# Nanobody substitutions against a Mucorales NUDIX hydrolase domain-like protein

Target sequence: EYGLTAREGRANNTVDENGIRQVAGCLPIDPINHRFLLITSTSDKNVWVIPKGGWEQDETVRQAAMRETWEEAGVKGPLTRHIGTFVEKAREGGIRAHHWIYEMEIREVAQRFPEEHKRERRW

Starting nanobody, numbered sequentially along the chain: DVQLVESGGGLVQPGGSLRLSCAASGRISSTDNMGWFRQAPGKEREFVVAIMFLGIPFDAVSLEGRFTISRDNAKNTVYLQINSLRPEDTAVYYCASRKDALLRISTSDSAYDYWGQGTLVTVSS

This is the structural model for those sequences.
Amino acid sequence: EYGLTAREGRANNTVDENGIRQVAGCLPIDPINHRFLLITSTSDKNVWVIPKGGWEQDETVRQAAMRETWEEAGVKGPLTRHIGTFVEKAREGGIRAHHWIYEMEIREVAQRFPEEHKRERRW
Amino acid sequence: DVQLVESGGGLVQPGGSLRLSCAASGRISSTDNMGWFRQAPGKEREFVVAIMFLGIPFDAVSLEGRFTISRDNAKNTVYLQINSLRPEDTAVYYCASRKDALLRISTSDSAYDYWGQGTLVTVSS
Repeated sequence: EYGLTAREGRANNTVDENGIRQVAGCLPIDPINHRFLLITSTSDKNVWVIPKGGWEQDETVRQAAMRETWEEAGVKGPLTRHIGTFVEKAREGGIRAHHWIYEMEIREVAQRFPEEHKRERRW
Repeated sequence: DVQLVESGGGLVQPGGSLRLSCAASGRISSTDNMGWFRQAPGKEREFVVAIMFLGIPFDAVSLEGRFTISRDNAKNTVYLQINSLRPEDTAVYYCASRKDALLRISTSDSAYDYWGQGTLVTVSS
């Protein structure tokens, strides 16, 4: 189901009734070793983040979370819970985005994935 | 503004363990990261471990998992558990915090906004 090509652009990104961008992502968890998978930011190798990105209009928020996690971190698995929806604030006030974050139980770690050349992964 | 005060340093034997504390005063938000850095004599300050929003820890690979961070939100305090101490762990340990670090951890000391005065850990040889 998942390919090796990331979806590009923000043309179909979901916004809420106030025009606020909706972002979806996952905290990928190794349940056996009790570890989390983080990836490097594309803008700063010293910064480690969870996989996340824009929620596109042609998918559910859960589908977006799984897709972004595949594209950026190369892992797959069921979403075990909704951890929460978090507010990213703009510099001078207001809201820049809402982040829908799910817990993913990792079932598969791929050697190749869409953003493998842009990201390092670490437990 | 935030003030950070480390405690718990001292002299320990190799192979021993030590627990450092960092008490925060002032405004600490659930979106703030807390972390530990250390500086050995004559060396640059280096990242040890941090805990992000949601309680997710991230440690320096070179420390081989011997350093564990935990947070007690009721006491506004973070802890650093140091196990299997080695002479090369001798350093001043600094607590640091970063405002509004939603869903990210930085290993660069320049990313952190507030710093404690440090607490010295000495591991005898």

All structures and binding effects described here are predicted by computation, and none has been measured.

## CDR2 and CDR3 at the target's strands

Against the running best, here the starting nanobody, the F53->A/L103->G variant loses on predicted affinity. In CDR2, F53 rests on target F86, while alanine finds no steady partner. In CDR3, L103 lies against target I50, K52, H99 and I101, while glycine has only a backbone hydrogen bond to I50. Binder M52 picks up target L38, but this probably cannot compensate for removing two large hydrophobic side chains.

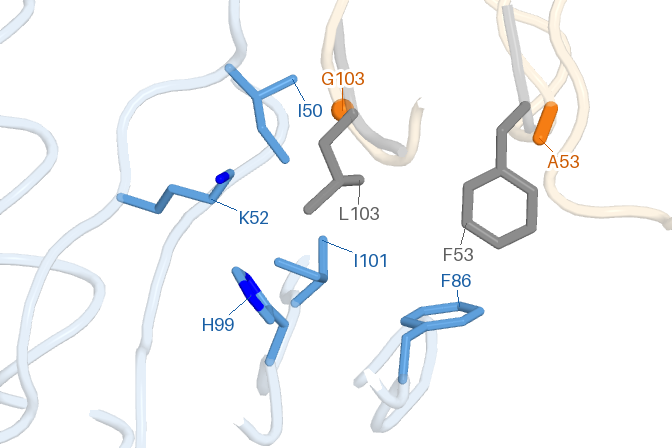
F53->A/L103->G near target I50, K52, F86, H99 and I101, with old side chains gray, new ones orange and target residues blue. Only one of the repeated predictions is pictured each time, with dashes for its possible hydrogen bonds; a bond that most other predictions lack is treated as absent in the text.

Swapping in S108->R is expected to leave the nanobody an equally good binder. This CDR3 serine only grazes N46 in a target loop. The longer arginine settles against N46, apparently to little benefit, and the starting design stays the running best.

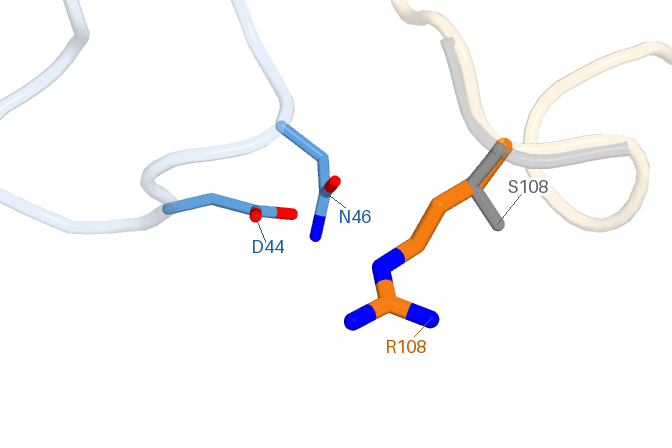
S108->R beside target D44 and N46.

The I56->V/S108->R variant should bind more tightly than the running best. In CDR2, I56 touches target L27 and F36, and the smaller valine adds L38. R108 goes beyond serine's light touch on target N46, leaning on it and forming a salt bridge with target D44, while binder T107 gains a hydrogen bond to N46. Since S108->R alone ties, valine's fit in this hydrophobic patch is the likelier cause, though the substitutions may cooperate. Both carry forward.

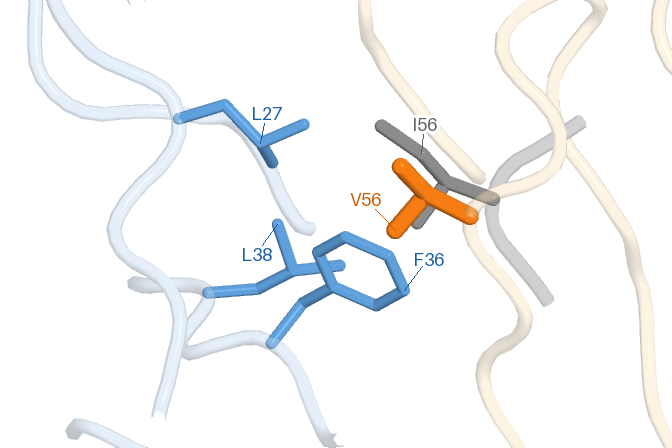
I56->V with target L27, F36 and L38.

F58->L is likely a wash for predicted binding. In CDR2, leucine meets the same target residues as phenylalanine: L38, W48 and R122. A smaller hydrophobic side chain seems sufficient in this background, but F58 stays.

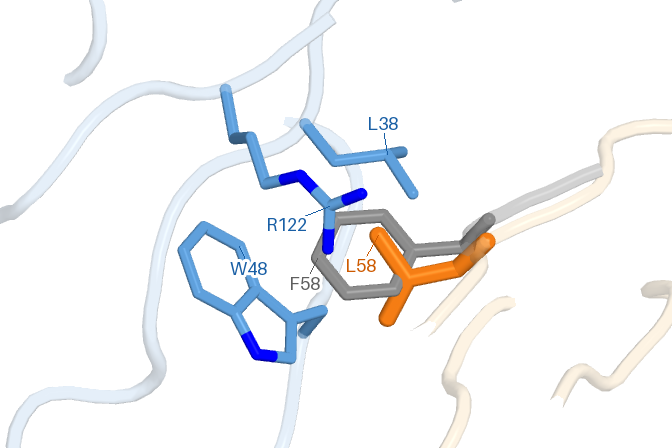
F58->L among target L38, W48 and R122.

## Around target W48 and R122

Against the running best, the D59->H/I105->V variant loses on modelled affinity. In CDR2, histidine keeps D59's backbone hydrogen bond to target R122 but gives up its salt bridge. In CDR3, valine retains I105's backbone pairing with target W48 and also leans against that residue, while binder V56 loses target L38. Removing the negative charge opposite R122 is a plausible cause, though it is not tested alone.

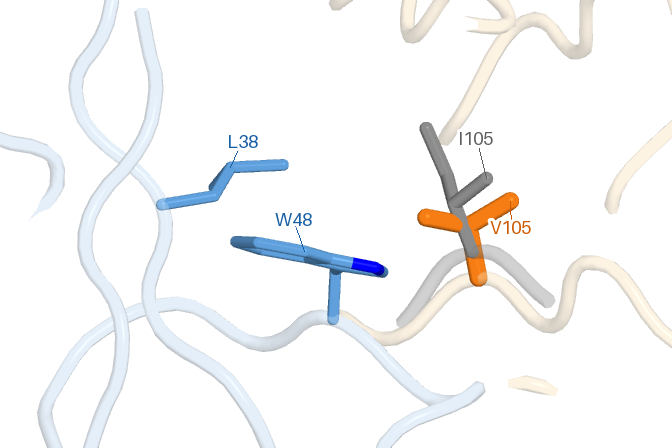
I105->V near target L38 and W48.

Swapping in F53->I/F58->R is predicted to leave the nanobody a much weaker binder. The variant cannot be placed reliably on the target, so its contacts are unknown. Beforehand, F53 touches target F86, and F58 sits among target L38, W48 and R122. Arginine at 58 would bring a positive charge into a largely hydrophobic site beside another arginine, which may be the difficulty.

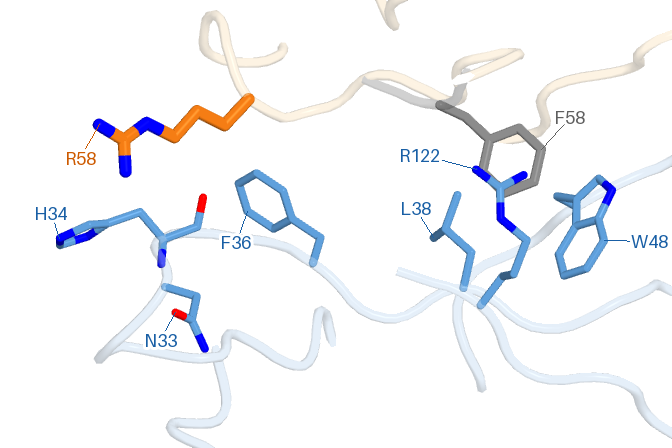
F58->R laid onto the earlier design's pose, with target N33, H34, F36, L38, W48 and R122.

The I105->F/T107->L variant should bind far less tightly than the running best. No dependable binding arrangement emerges. In the running best, I105 pairs backbone to backbone with target W48, and T107 hydrogen-bonds to target N46 through both backbone and side chain. Leucine lacks threonine's hydroxyl, and phenylalanine adds bulk, so either could disrupt this stretch of CDR3.

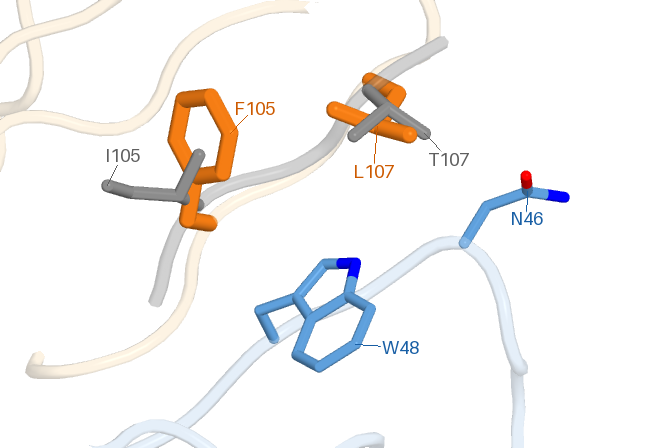
I105->F/T107->L with target N46 and W48.

## From target F86 across to F36

F53->R is likely an improvement in predicted binding. Phenylalanine's contact with target F86 disappears, and arginine has no lasting partner on the target. Binder M52 gains target I50, while binder L54 loses target I83. These contacts do not explain the gain, but the ring at 53 appears dispensable. R53 joins the running best.

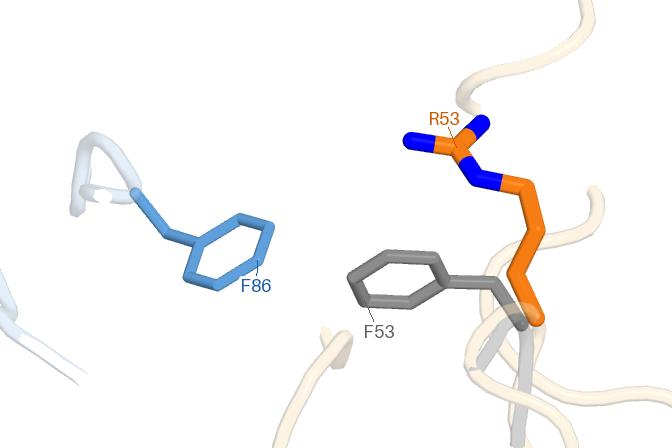
F53->R next to target F86.

Against the running best, the I105->L variant ties on computed affinity. Both residues make the backbone pairing with target W48, which plausibly matters more than their branching. Binder M52 and F58 lose touch with target L38 at no evident cost. I105 stays.

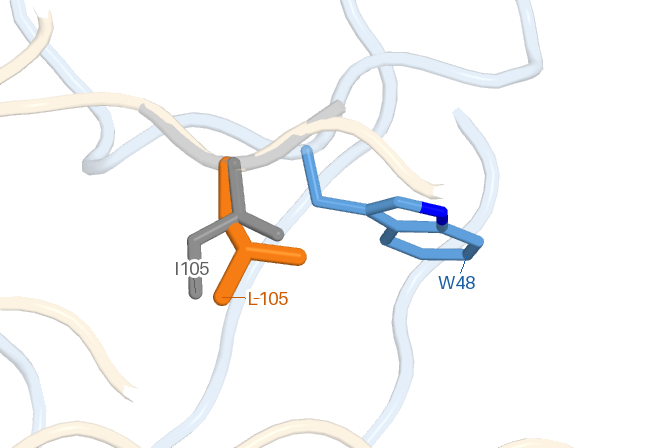
I105->L beside target W48.

Swapping in P57->L is expected to leave the nanobody a far weaker binder. The CDR2 proline rests against target F36, whereas leucine loses that contact and merely brushes target L38. Proline's ring also restricts the backbone, so it may hold the loop in a shape that suits the target.

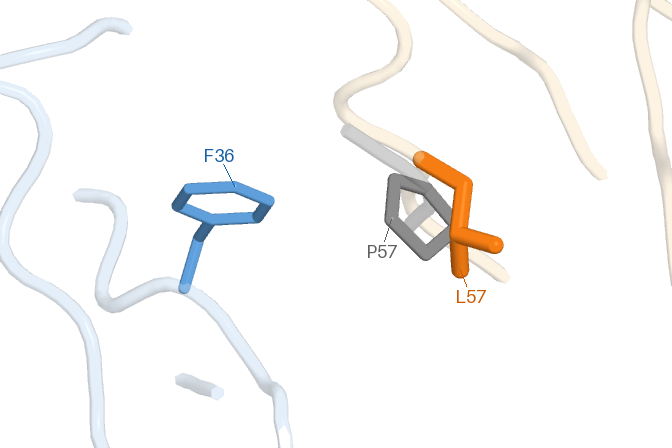
P57->L next to target F36.

## CDR3 and its neighbors on the target

The F58->Y/L103->T variant should bind much less tightly than the running best. Its position on the target is too uncertain to read contacts from. Tyrosine adds a hydroxyl where F58 meets target L38, W48 and R122. Threonine shortens and makes polar the side chain of L103, which touches target I50, K52, H99 and I101 and has a backbone hydrogen bond to I50. Both sites may need nonpolar side chains, but their effects cannot be separated.

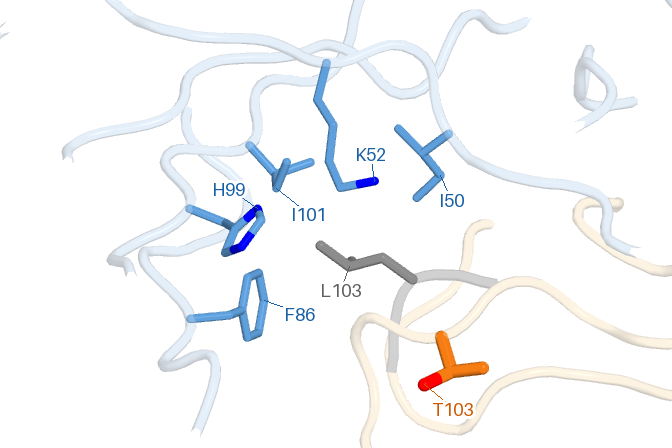
L103->T laid onto the earlier design's pose, with target I50, K52, F86, H99 and I101.

R108->L is likely a wash for modelled affinity. Leucine still lies against target N46, but the salt bridge to target D44 goes, along with one of binder T107's hydrogen bonds to N46. The salt bridge thus seems to contribute little, as is common for charge pairs exposed to water. R108 stays.

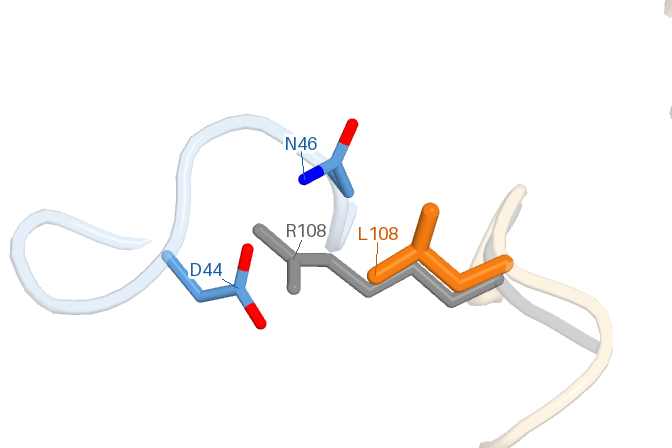
R108->L beside target D44 and N46.

## The CDR2 hydrophobic stretch

Against the running best, the L54->I variant wins on predicted affinity. Leucine here touches only target F86, while isoleucine, branched closer to the backbone, reaches I83 too. In CDR3, L102 gains target E88 and H99, and L103 gains F86 but gives up K52 and its backbone bond to I50. Binder M52 also leaves target I50. Isoleucine may seat both loops better around F86, and it carries forward.

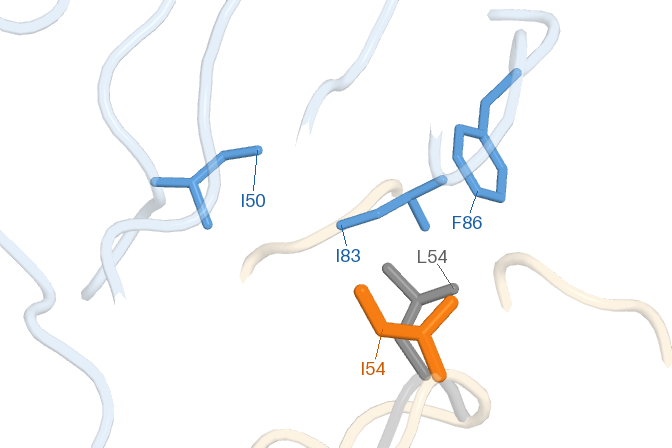
L54->I with target I50, I83 and F86.

Swapping in P57->F/S106->Y is predicted to leave the nanobody a much weaker binder. Phenylalanine keeps proline's contact with target F36. In CDR3, S106 skims target N46 and V47, and tyrosine sits more fully on V47. Elsewhere, binder D100 loses a salt bridge to target K89, and binder L102 loses target H99. Together with P57->L, this suggests that proline's shape matters beyond touching F36, although tyrosine may share the blame.

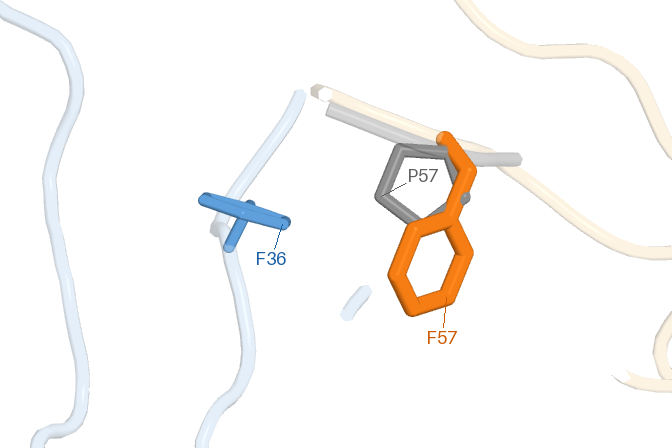
P57->F next to target F36.

The I54->N/G55->L variant should bind far less tightly than the running best. Polar asparagine keeps no steady hold where isoleucine meets target I83 and F86. G55 just grazes target F36, and leucine only grazes I83. Binder R53 now reaches F86, but the salt bridge from binder D100 to target K89 breaks. Lost hydrophobic contact at 54 is a likely cause, and replacing the flexible glycine may also strain CDR2.

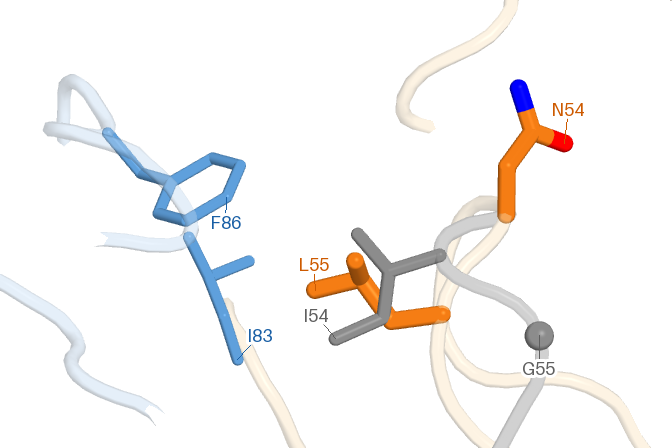
I54->N/G55->L near target I83 and F86.

F58->L, now alongside R53 and I54, is likely a setback for predicted binding. Leucine again keeps phenylalanine's target partners L38, W48 and R122, but binder L103 trades target F86 for K52. Since the same substitution ties earlier, its effect seems to depend on the surrounding residues, perhaps through how CDR3 is seated. F58 stays.

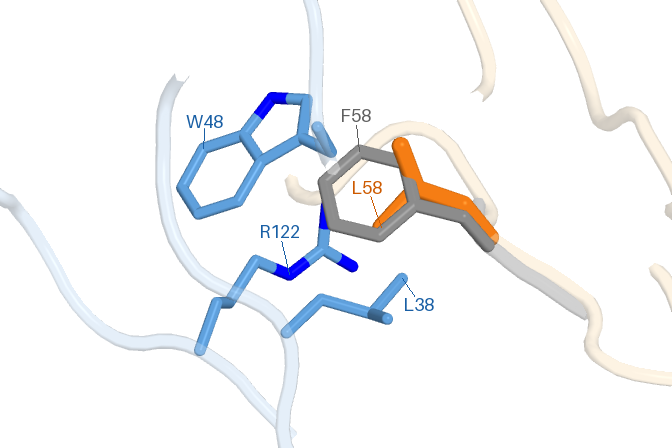
F58->L among target L38, W48 and R122.

Against the running best, the V56->I/R108->S variant loses heavily on predicted affinity. These reversions to the starting residues keep contact with target L27, F36 and N46, but position 56 loses target L38 and position 108 loses its salt bridge to target D44. Binder D100 parts from target K89, L103 parts from F86, and T107 drops a hydrogen bond to N46. Because single substitutions at 108 tie, position 56 is the likelier cause, though it is not isolated here.

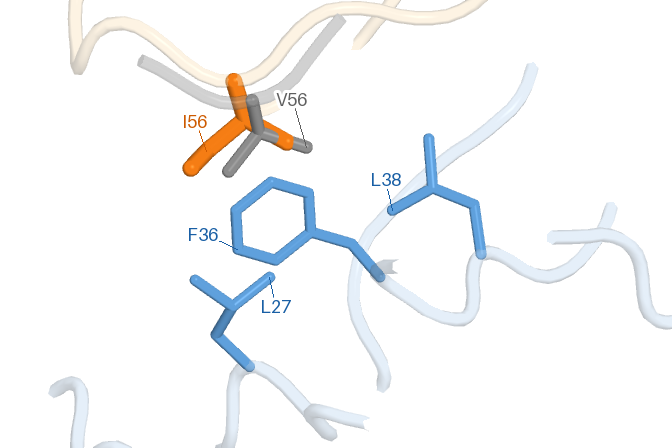
V56->I with target L27, F36 and L38.

## The assembled interface

The best design overall carries F53->R/L54->I/I56->V/S108->R. It is predicted to bind far better than the starting nanobody, with a confidently modelled interface.

Final sequence: DVQLVESGGGLVQPGGSLRLSCAASGRISSTDNMGWFRQAPGKEREFVVAIMRIGVPFDAVSLEGRFTISRDNAKNTVYLQINSLRPEDTAVYYCASRKDALLRISTRDSAYDYWGQGTLVTVSS

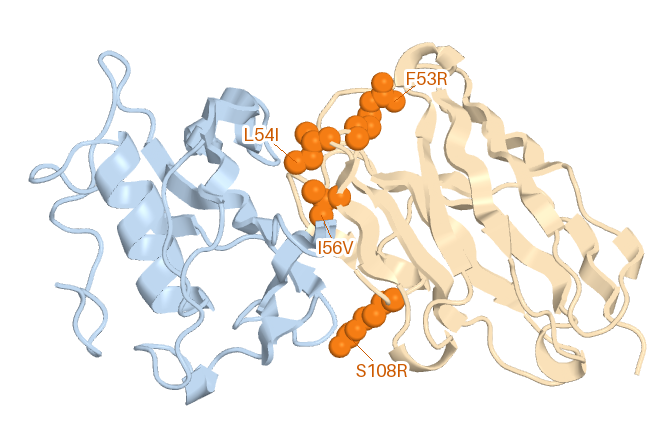
The whole final complex, with the target pale blue, the binder pale orange and side chains that differ from the start as orange spheres.

## What the target wants from a binder

The predictions favor closely fitted hydrophobic side chains in CDR2: isoleucine at 54 for target I83 and F86, valine at 56 for L27, F36 and L38, proline at 57 against F36, and phenylalanine at 58 among L38, W48 and R122. Acidic D59 complements target R122, which framework V61 also touches. Position 53 does well as arginine without a steady contact of its own.

In CDR3, the favored design places L103 against target I50, F86 and I101, L102 against E88 and H99, and D100 opposite K89. Position 105 pairs its backbone with target W48 and accepts isoleucine or leucine, while T107 supplies hydrogen bonds to target N46. Position 108 is permissive, with serine, arginine and leucine faring similarly in single substitutions.

Above all, the predictions argue against replacing P57. They also discourage polar residues at 54, 58 and 103, removing the charge at 59, and adding bulk at 55 or 105 to 107, although those warnings come from paired substitutions whose individual effects remain uncertain.